# Side-chain preferences of a nanobody against a DUF2344 protein

The target is a DUF2344 domain-containing protein from Eubacteriales.

Target sequence: MSRVRIKYSKEEPVKYISHLDVLRVFNRAIRRAGLPVAYSQGFNPHPQISFGLPLPVGYTSAAEYLEMEMDGEVDANKLIVQLNKEMPEGMRILKAVVLDDKDEKVSGIISMADYKVTVFLEEKFNGDLVQYVNHIMALDEVNVEKQGKKGTKKVNIRPNIYLLEVEEQQEKMLILKMCLSAGSQSNLKPDLVLQALESLSESFRVEFFKVHRMKLLDREGFEIM

Starting nanobody, numbered sequentially along the chain: QVQLQESGGGLVQPGGSLRLSCIASGRTFRLLSDGWFRQVPGKERTFVSGISADDGRTYYVNSVKGRFTISRDRAKNTVYLQMNSLKPEDTAVYYCAALYYPKGKYYWGQGTQVTVSS

Computed backbone of the complex, before any changes:
């Protein structure tokens, strides 16, 4: 029995479909393509597929991952072609690799994510934005208020921000490059980083933003294959 | 453990030039970004310039744009800051800074003094 890891994209046409909807897309595509995916046992068998890290609704991504348990031999290149025939506009299989069952699962090796975040401010930022962002990176702590079961508490997010850079700035629009903790052990979303930026300057007031997940990285900082 | 060492500071007249160097040594980690910060006595350390490891994109604060240039020599594990048209307000201790995987925290050099005075 083998396992196949695929890399896929989720773009604007489908950015609002839920994680459950993405699962349904893959289940249908697997059936239509006739892929020899292993099914769970029991009363209601399901294709044995697992995702690396759920993508929040409204985000886009160039680098999502899932793994499938296979009941037969597969050719990775043919699998890409077969699945792509069944993908909706906005979803595309980019890579596939055949793995041994002993290889670590992708959900266990994800440690970081790279994001491109497009931000539209209510007003043009007053001051030097590059200076502001890099001042924050030099802080020992960046505390944000987070809702919990026992009320609001302050959480230090600075350790989970590996990189924060201003890629572009035009009037009220700016593009931020972020590298943040991602995965089951620790996960920081760009939303909370923007909240921190708003809390530390009255001039940083977000009207709306868009998040694109560029890469998922392993424990050594390499992009996952 | 990564260690950073700056060199190239000194005394220079207004309008002059200096080139700072920062060499990295120690255990190999994957570089995310290099940068330069500066600090005037009694004030916080402030960002000057940076260079991204993945695409080489450079960043400058407005006060140094057009006068300072950051560059990197990968073979020598060295980052440079070429400082031209120096002004008295550029007087500070300059610190090399680097971000490496898996830490999200800067590694800092010891600092090198730059003094711009008549």
């Amino acid at each position: 029995m083998s396992r196949v890891r695929i890399k896929y994209s989720k773009e604007e046409p489908v950015k609002y479909i839920s994680h459950l909807d993405v699962l349904r897309v893959f289940n249908r595509a697997i059936r239509r393509a006739g892929l020899p995916v292993a099914y769970s046992q029991g009363f209601n068998p399901h294709p044995q597929i697992s995702f690396g890290l759920p993508l929040p609704v409204g985000y886009t991504s160039a680098a999502e991952y899932l793994e499938m348990e296979m009941d037969g031999e597969v050719d990775a290149n043919k699998l890409i072609v077969q699945l792509n025939k069944e993908m909706p506009e906005g979803m595309r299989i980019l890579k596939a690799v055949v793995l041994d069952d002993k290889d670590e699962k992708v959900s266990g090796i994800i440690s970081m994510a790279d994001y491109k975040v497009t931000v539209f401010l209510e007003e043009k930022f007053n001051g030097d934005l590059v200076q502001y962002v890099n001042h924050i990176m030099a802080l020992d702590e960046v505390n944000v208020e987070k809702q919990g079961k026992k009320g609001t508490k302050k959480v230090n997010i600075r350790p989970n921000i590996y990189l924060l850079e201003v890629e572009e700035q035009q009037e009220k629009m700016l593009i931020l490059k972020m590298c943040l903790s991602a995965g089951s052990q620790s996960n920081l979303k760009p939303d909370l980083v923007l909240q921190a930026l708003e809390s530390l300057s009255e001039s940083f007031r977000v009207e709306f933003f868009k998040v694109h997940r560029m890469k998922l990285l392993d424990r050594e900082g390499f992009e996952i294959m | 453990q990564v260690q950073l060492q700056e060199s190239g500071g000194g005394l220079v007249q207004p309008g002059g030039s200096l080139r700072l160097s920062c060499i990295a040594s120690g255990r190999t980690f994957r570089l995310l970004s290099d940068g330069w910060f500066r600090q005037v006595p009694g004030k916080e350390r402030t960002f000057v310039s940076g260079i991204s490891a993945d695409d080489g994109r450079t960043y400058y604060v407005n006060s140094v744009k057009g006068r300072f240039t950051i560059s990197r020599d990968r073979a020598k594990n060295t980052v440079y800051l070429q400082m031209n048209s120096l002004k008295p307000e550029d007087t500070a201790v300059y610190y090399c800074a680097a971000l490496y995987y898996p830490k999200g925290k800067y590694y800092w050099g010891q600092g090198t003094q730059v003094t711009v005075s008549s």

All structures and effects on binding described here come from computation, not measurement.

## CDR2 and CDR3 at the target's strands and loops

The first design changes the binder's Asp54 to Gly, removing a CDR2 side chain that forms a salt bridge with Lys177 on a target strand. It is predicted to bind far worse than the starting nanobody, which remains the working design. No reliable bound arrangement emerges. Glycine offers no charge to the lysine and may also loosen the loop.

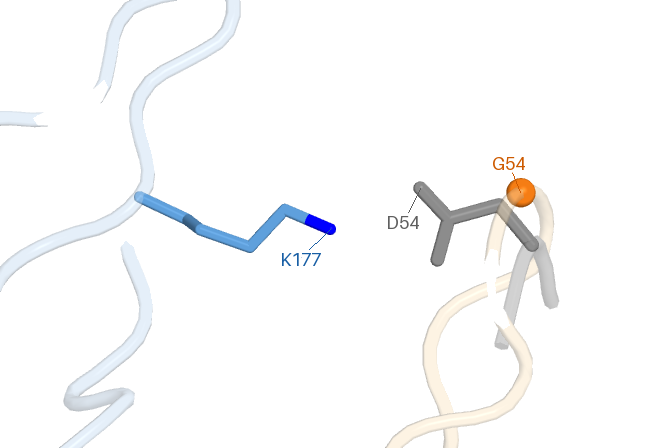
Asp54 to Gly beside the target's Lys177, with the old side chain in gray, the new one in orange and target residues in blue. These views use one predicted model apiece and draw its polar contacts as dashes; some don't hold up in repeat predictions, and the text doesn't count them.

In CDR3, the edit Lys105 to Arg replaces a residue that only grazes the target's Asp140 and Arg158. This design is predicted to bind better and becomes the working design. The arginine hydrogen-bonds to the backbone of Asp140, in a target loop. Both side chains are positive, so the gain probably comes from arginine's longer reach and broader array of hydrogen-bond donors.

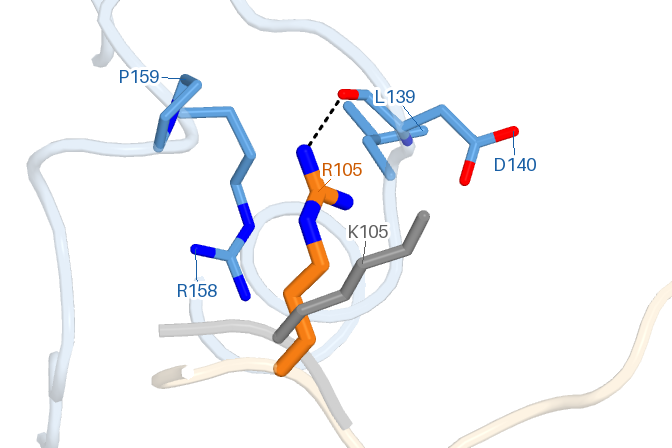
Lys105 to Arg, with the target's Leu139, Asp140, Arg158 and Pro159.

Also in CDR3, Tyr101 rests against the target's Met112, Leu217, Glu220 and Gly221. With the edit Tyr101 to Gly, the nanobody is predicted to bind far worse, and the tyrosine stays. The variant has no dependable pose, plausibly because nothing remains to fill the space between the target's strands and the adjoining loop.

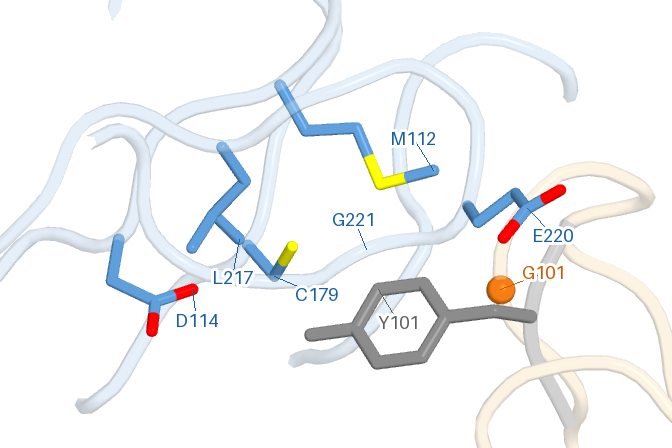
Tyr101 to Gly, with target residues including Met112, Leu217, Glu220 and Gly221.

Its neighbour Pro102 makes only glancing contact with the target's Tyr162 and Arg219. Changing Pro102 to Ser gives a design that is predicted to bind far worse and is set aside. The resulting complex is too uncertain to interpret, and such light contacts do not explain the loss. Proline restricts backbone rotation, so it may hold CDR3 in a shape that suits the target.

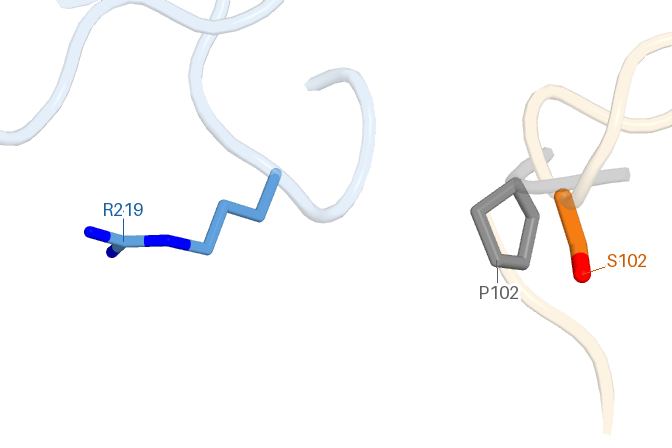
Pro102 to Ser near the target's Arg219.

The edit Tyr59 to Val shortens a CDR2 residue that hydrogen-bonds to the target's Glu165 and lies against Glu165 and Val166. The design is predicted to bind worse, so Tyr59 is retained. Valine merely brushes the target's Val130 and Val166. It seems too short to cover this strand, and it has no hydroxyl to offer the glutamate.

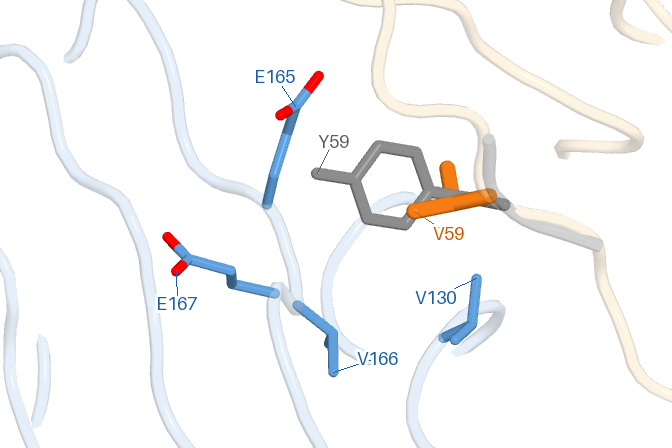
Tyr59 to Val, with the target's Val130, Glu165, Val166 and Glu167.

Back in CDR3, Gly104 hydrogen-bonds through its backbone to the target's Arg158. The edit Gly104 to Leu adds a bulky hydrophobic side chain here. This variant is predicted to bind far worse and is dropped. It finds no convincing placement, perhaps because leucine crowds the target where the binder's backbone approaches closely.

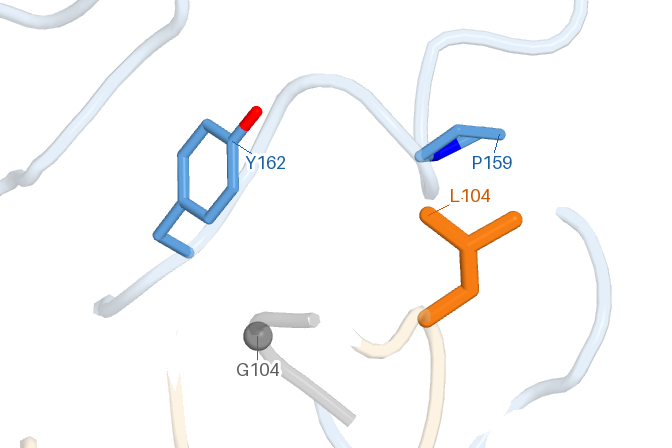
Gly104 to Leu, laid onto the working design's pose, with the target's Pro159 and Tyr162.

The binder's Asp55, in CDR2, also forms a salt bridge with the target's Lys177 in the working design. A design changing Asp55 to Tyr is predicted to bind far worse, and the aspartate is kept. The binding mode becomes uncertain. The edit removes negative charge near the lysine and puts a large ring in the loop, and either change could contribute.

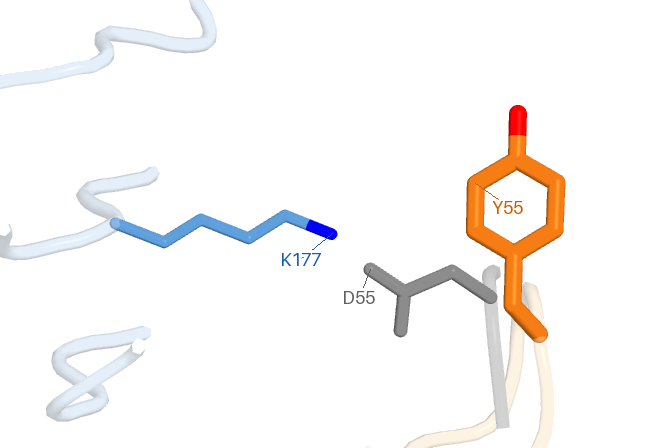
Asp55 to Tyr beside the target's Lys177.

## The surface around the target's Tyr162

The edit Gly104 to Pro revisits the CDR3 residue whose backbone bonds to the target's Arg158. The nanobody is predicted to bind better, and the working design now carries both Pro104 and Arg105. The backbone hydrogen bond survives, while the proline ring settles against the target's Pro159 and Tyr162. The binder's Tyr101 gains a hydrogen bond to the target's Ser111 and contact with Tyr162, and the binder's Arg30 shifts its packing from the target's Phe222 to Gly221. Unlike leucine, proline folds back onto its own backbone, so it probably adds contact in little space while stiffening the loop.

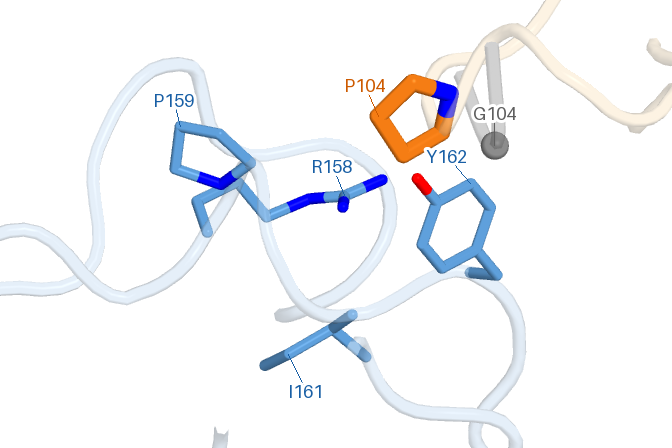
Gly104 to Pro, with the target's Arg158, Pro159, Ile161 and Tyr162.

From CDR1, Leu32 also leans on the target's Tyr162. Enlarging Leu32 to Phe yields a design predicted to bind far worse, so leucine remains. No trustworthy complex is obtained. Two aromatic rings can pack well together, but this site may lack room for the larger, more rigid side chain.

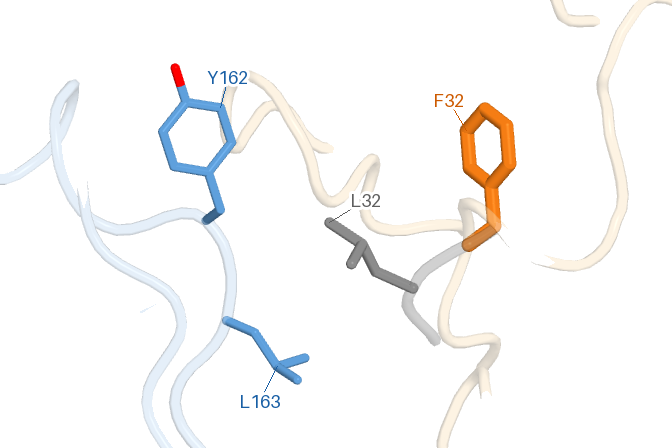
Leu32 to Phe, laid onto the working design's pose, with the target's Tyr162 and Leu163.

The edit Tyr101 to Gly is next made in the Pro104 background. Here the tyrosine lies against the target's Met112, Tyr162, Arg219, Glu220 and Gly221, and hydrogen-bonds to Ser111 and the backbone of Arg219. Once more the design is predicted to bind far worse and is rejected. Glycine keeps only faint contact with Met112, Tyr162 and Glu220. In CDR1, Phe29 meets the target's Glu220, while Arg30 touches the target's Phe222 and comes close to its similarly charged Lys215. These shifts apparently cannot make up for the missing ring and hydroxyl.

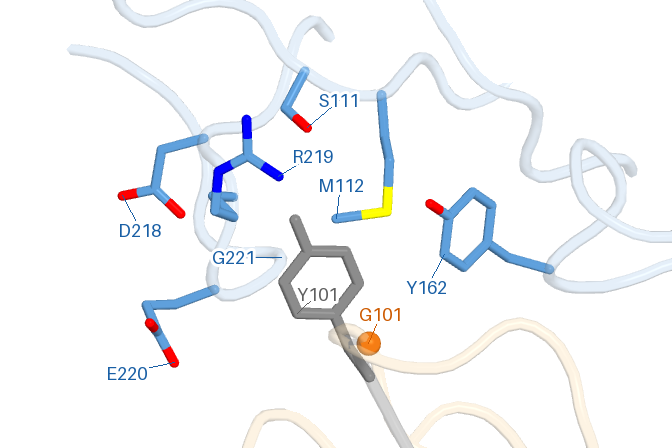
Tyr101 to Gly, with target residues including Ser111, Met112, Tyr162 and Arg219.

## The target's Lys177, Met112 and Pro159

In the current working design, the binder's Asp55 only skims the target's Lys177. Changing Asp55 to Ile gives a variant that is predicted to bind worse and is not carried forward. Isoleucine makes no lasting contact, and hydrogen bonds disappear from the binder's Ser33 to the target's Glu165 and from its Ser52 to Lys177. The binder's Arg30 and Tyr101 also adjust their packing. Taken with the tyrosine variant, this suggests that a small acidic residue helps position CDR2 even when its own contact is light.

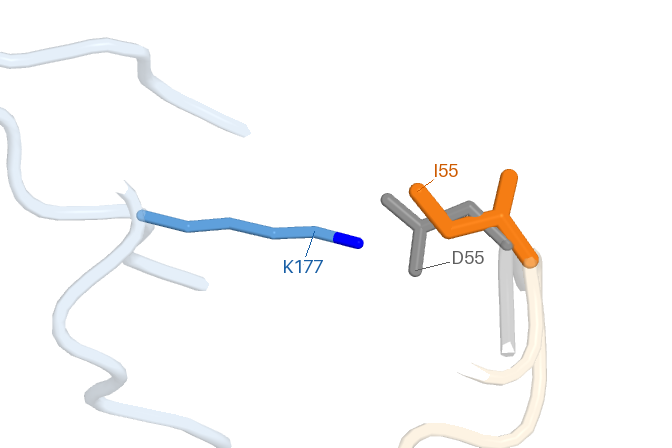
Asp55 to Ile near the target's Lys177.

The edit Tyr101 to Met puts a flexible hydrophobic chain in place of the ring that spans the target's Met112, Tyr162 and nearby loop and bonds to Ser111 and Arg219. The design is predicted to bind far worse, leaving the working design unchanged. Methionine still reaches Met112, Tyr162 and Gly221, but makes neither hydrogen bond. The binder's Arg105 also loses its hold on the target's Leu139 and Asp140. Hydrophobic contact alone seems insufficient, and the tyrosine may help seat the rest of CDR3.

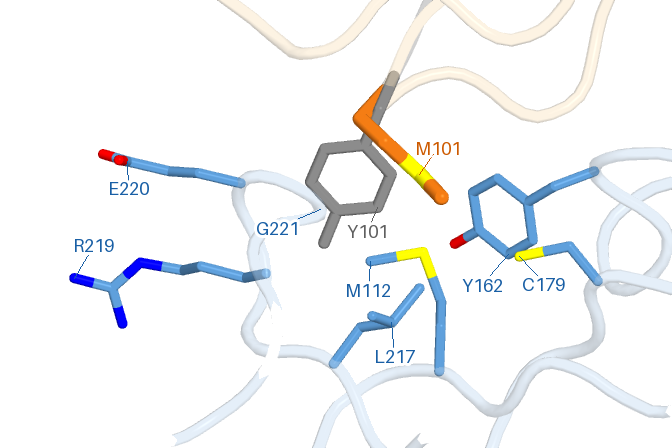
Tyr101 to Met, with target residues including Met112, Tyr162, Arg219 and Gly221.

The binder's Pro104 bonds through its backbone to the target's Arg158 and sits against Pro159 and Tyr162. With Pro104 changed to Ile, the design is predicted to bind far worse, and proline is retained. As with leucine, no credible pose results. The position appears to accept compact residues, glycine or preferably proline, but not a projecting branched chain.

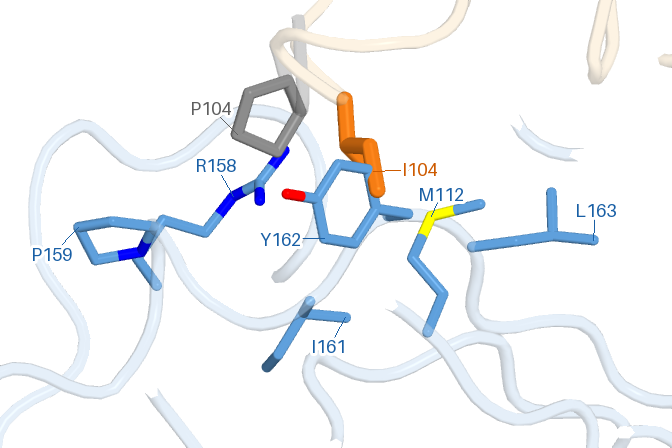
Pro104 to Ile, laid onto the working design's pose, with target residues including Arg158, Pro159 and Tyr162.

## The target's strand faces opposite CDR2 and Tyr101

The edit Tyr59 to Lys introduces a positive charge where the binder's tyrosine covers the target's Glu165 and Val166 and hydrogen-bonds to the glutamate. This design is predicted to bind far worse and is discarded. Its position on the target is unresolved. Although lysine could in principle pair with Glu165, this result and the valine variant suggest that the site needs a broad ring with a polar tip.

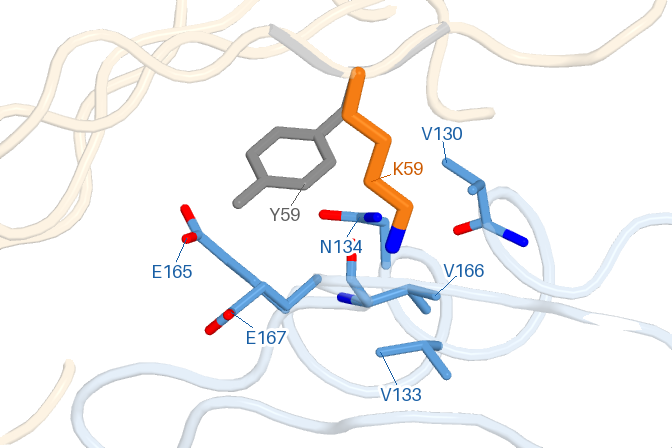
Tyr59 to Lys, laid onto the working design's pose, with target residues including Val130, Glu165 and Val166.

The edit Asp54 to Gly returns, now alongside Pro104 and Arg105, again removing a salt bridge to the target's Lys177. The variant is predicted to bind worse, so Asp54 stays. Glycine has no persistent contact, and the binder's Ser33, Ser52 and Tyr101 lose their hydrogen bonds to the target's Glu165, Lys177 and Ser111, respectively. The penalty is smaller than in the starting nanobody, possibly because the edited CDR3 helps hold the complex together.

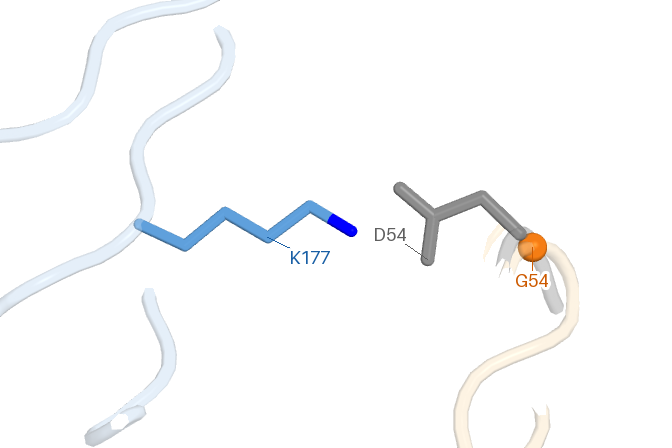
Asp54 to Gly beside the target's Lys177.

Further along CDR2, Arg57 lies against the target's Glu167 and forms a salt bridge with it. After the edit Arg57 to Lys, the nanobody is predicted to bind about as well as before, and the working design keeps arginine. Lysine still lies against Glu167, but hydrogen-bonds to its backbone instead of forming the salt bridge. The binder's Asp55 also moves near this similarly charged glutamate. The changes may roughly balance, suggesting that either long basic side chain serves.

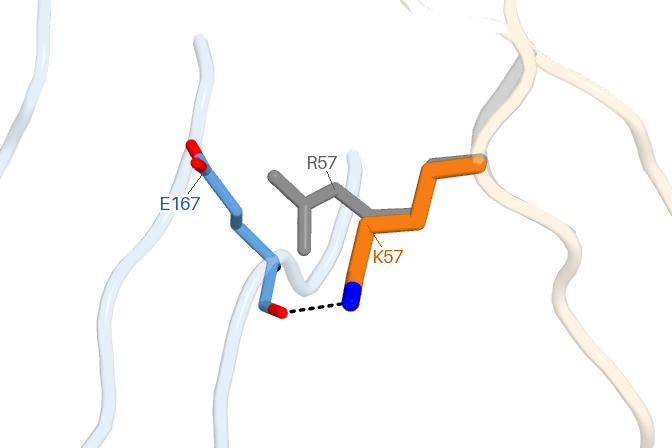
Arg57 to Lys beside the target's Glu167.

The edit Tyr101 to Lys places a charged chain where the binder's ring contacts the target's Met112, Tyr162 and Arg219 to Gly221, with hydrogen bonds to Ser111 and the Arg219 backbone. The design is predicted to bind far worse and is not kept. Lysine touches only Met112 and Tyr162, and the binder's Arg105 again loses contact with the target's Leu139 and Asp140. Like methionine, lysine has length but presumably cannot reproduce tyrosine's flat shape and precisely placed hydroxyl.

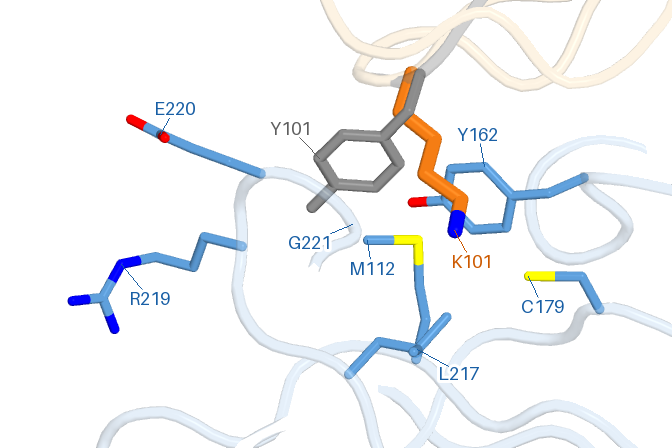
Tyr101 to Lys, with target residues including Met112, Tyr162, Arg219 and Glu220.

## What the target asks of a binder

The best design combines Gly104 to Pro with Lys105 to Arg. It has a confidently modelled interface and is predicted to bind far better than the starting nanobody.

Its sequence is: QVQLQESGGGLVQPGGSLRLSCIASGRTFRLLSDGWFRQVPGKERTFVSGISADDGRTYYVNSVKGRFTISRDRAKNTVYLQMNSLKPEDTAVYYCAALYYPKPRYYWGQGTQVTVSS

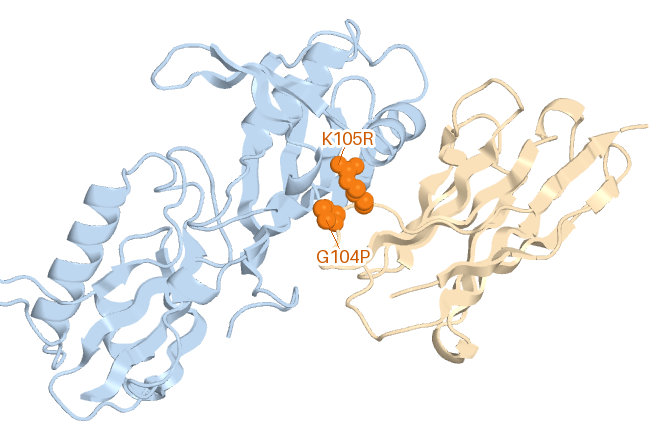
The final complex, with the target in pale blue, the binder in pale orange and the side chains that differ from the start as orange spheres.

In the binder's CDR3, the predictions favor tyrosine at 101, where it both packs and hydrogen-bonds, over glycine, methionine or lysine. They favor proline at 102, a compact proline at 104 against the target's Pro159 and Tyr162, and arginine at 105 to reach the backbone of the target's Leu139 and Asp140.

In CDR2, they favor aspartates at 54 and 55 near the target's Lys177, arginine or lysine at 57 facing the target's Glu167, and tyrosine at 59 over the target's Glu165 and Val166. In CDR1, leucine suits position 32. The binder's Phe37, Phe47, Leu99 and Tyr106 also cover the target helix running from Val130 to Ala138, although no edit tests them.

The predictions weigh against extra bulk at binder position 32, branched chains at 104, replacing the rings at 59, 101 and 102, and removing the acidic side chains that face the target's Lys177.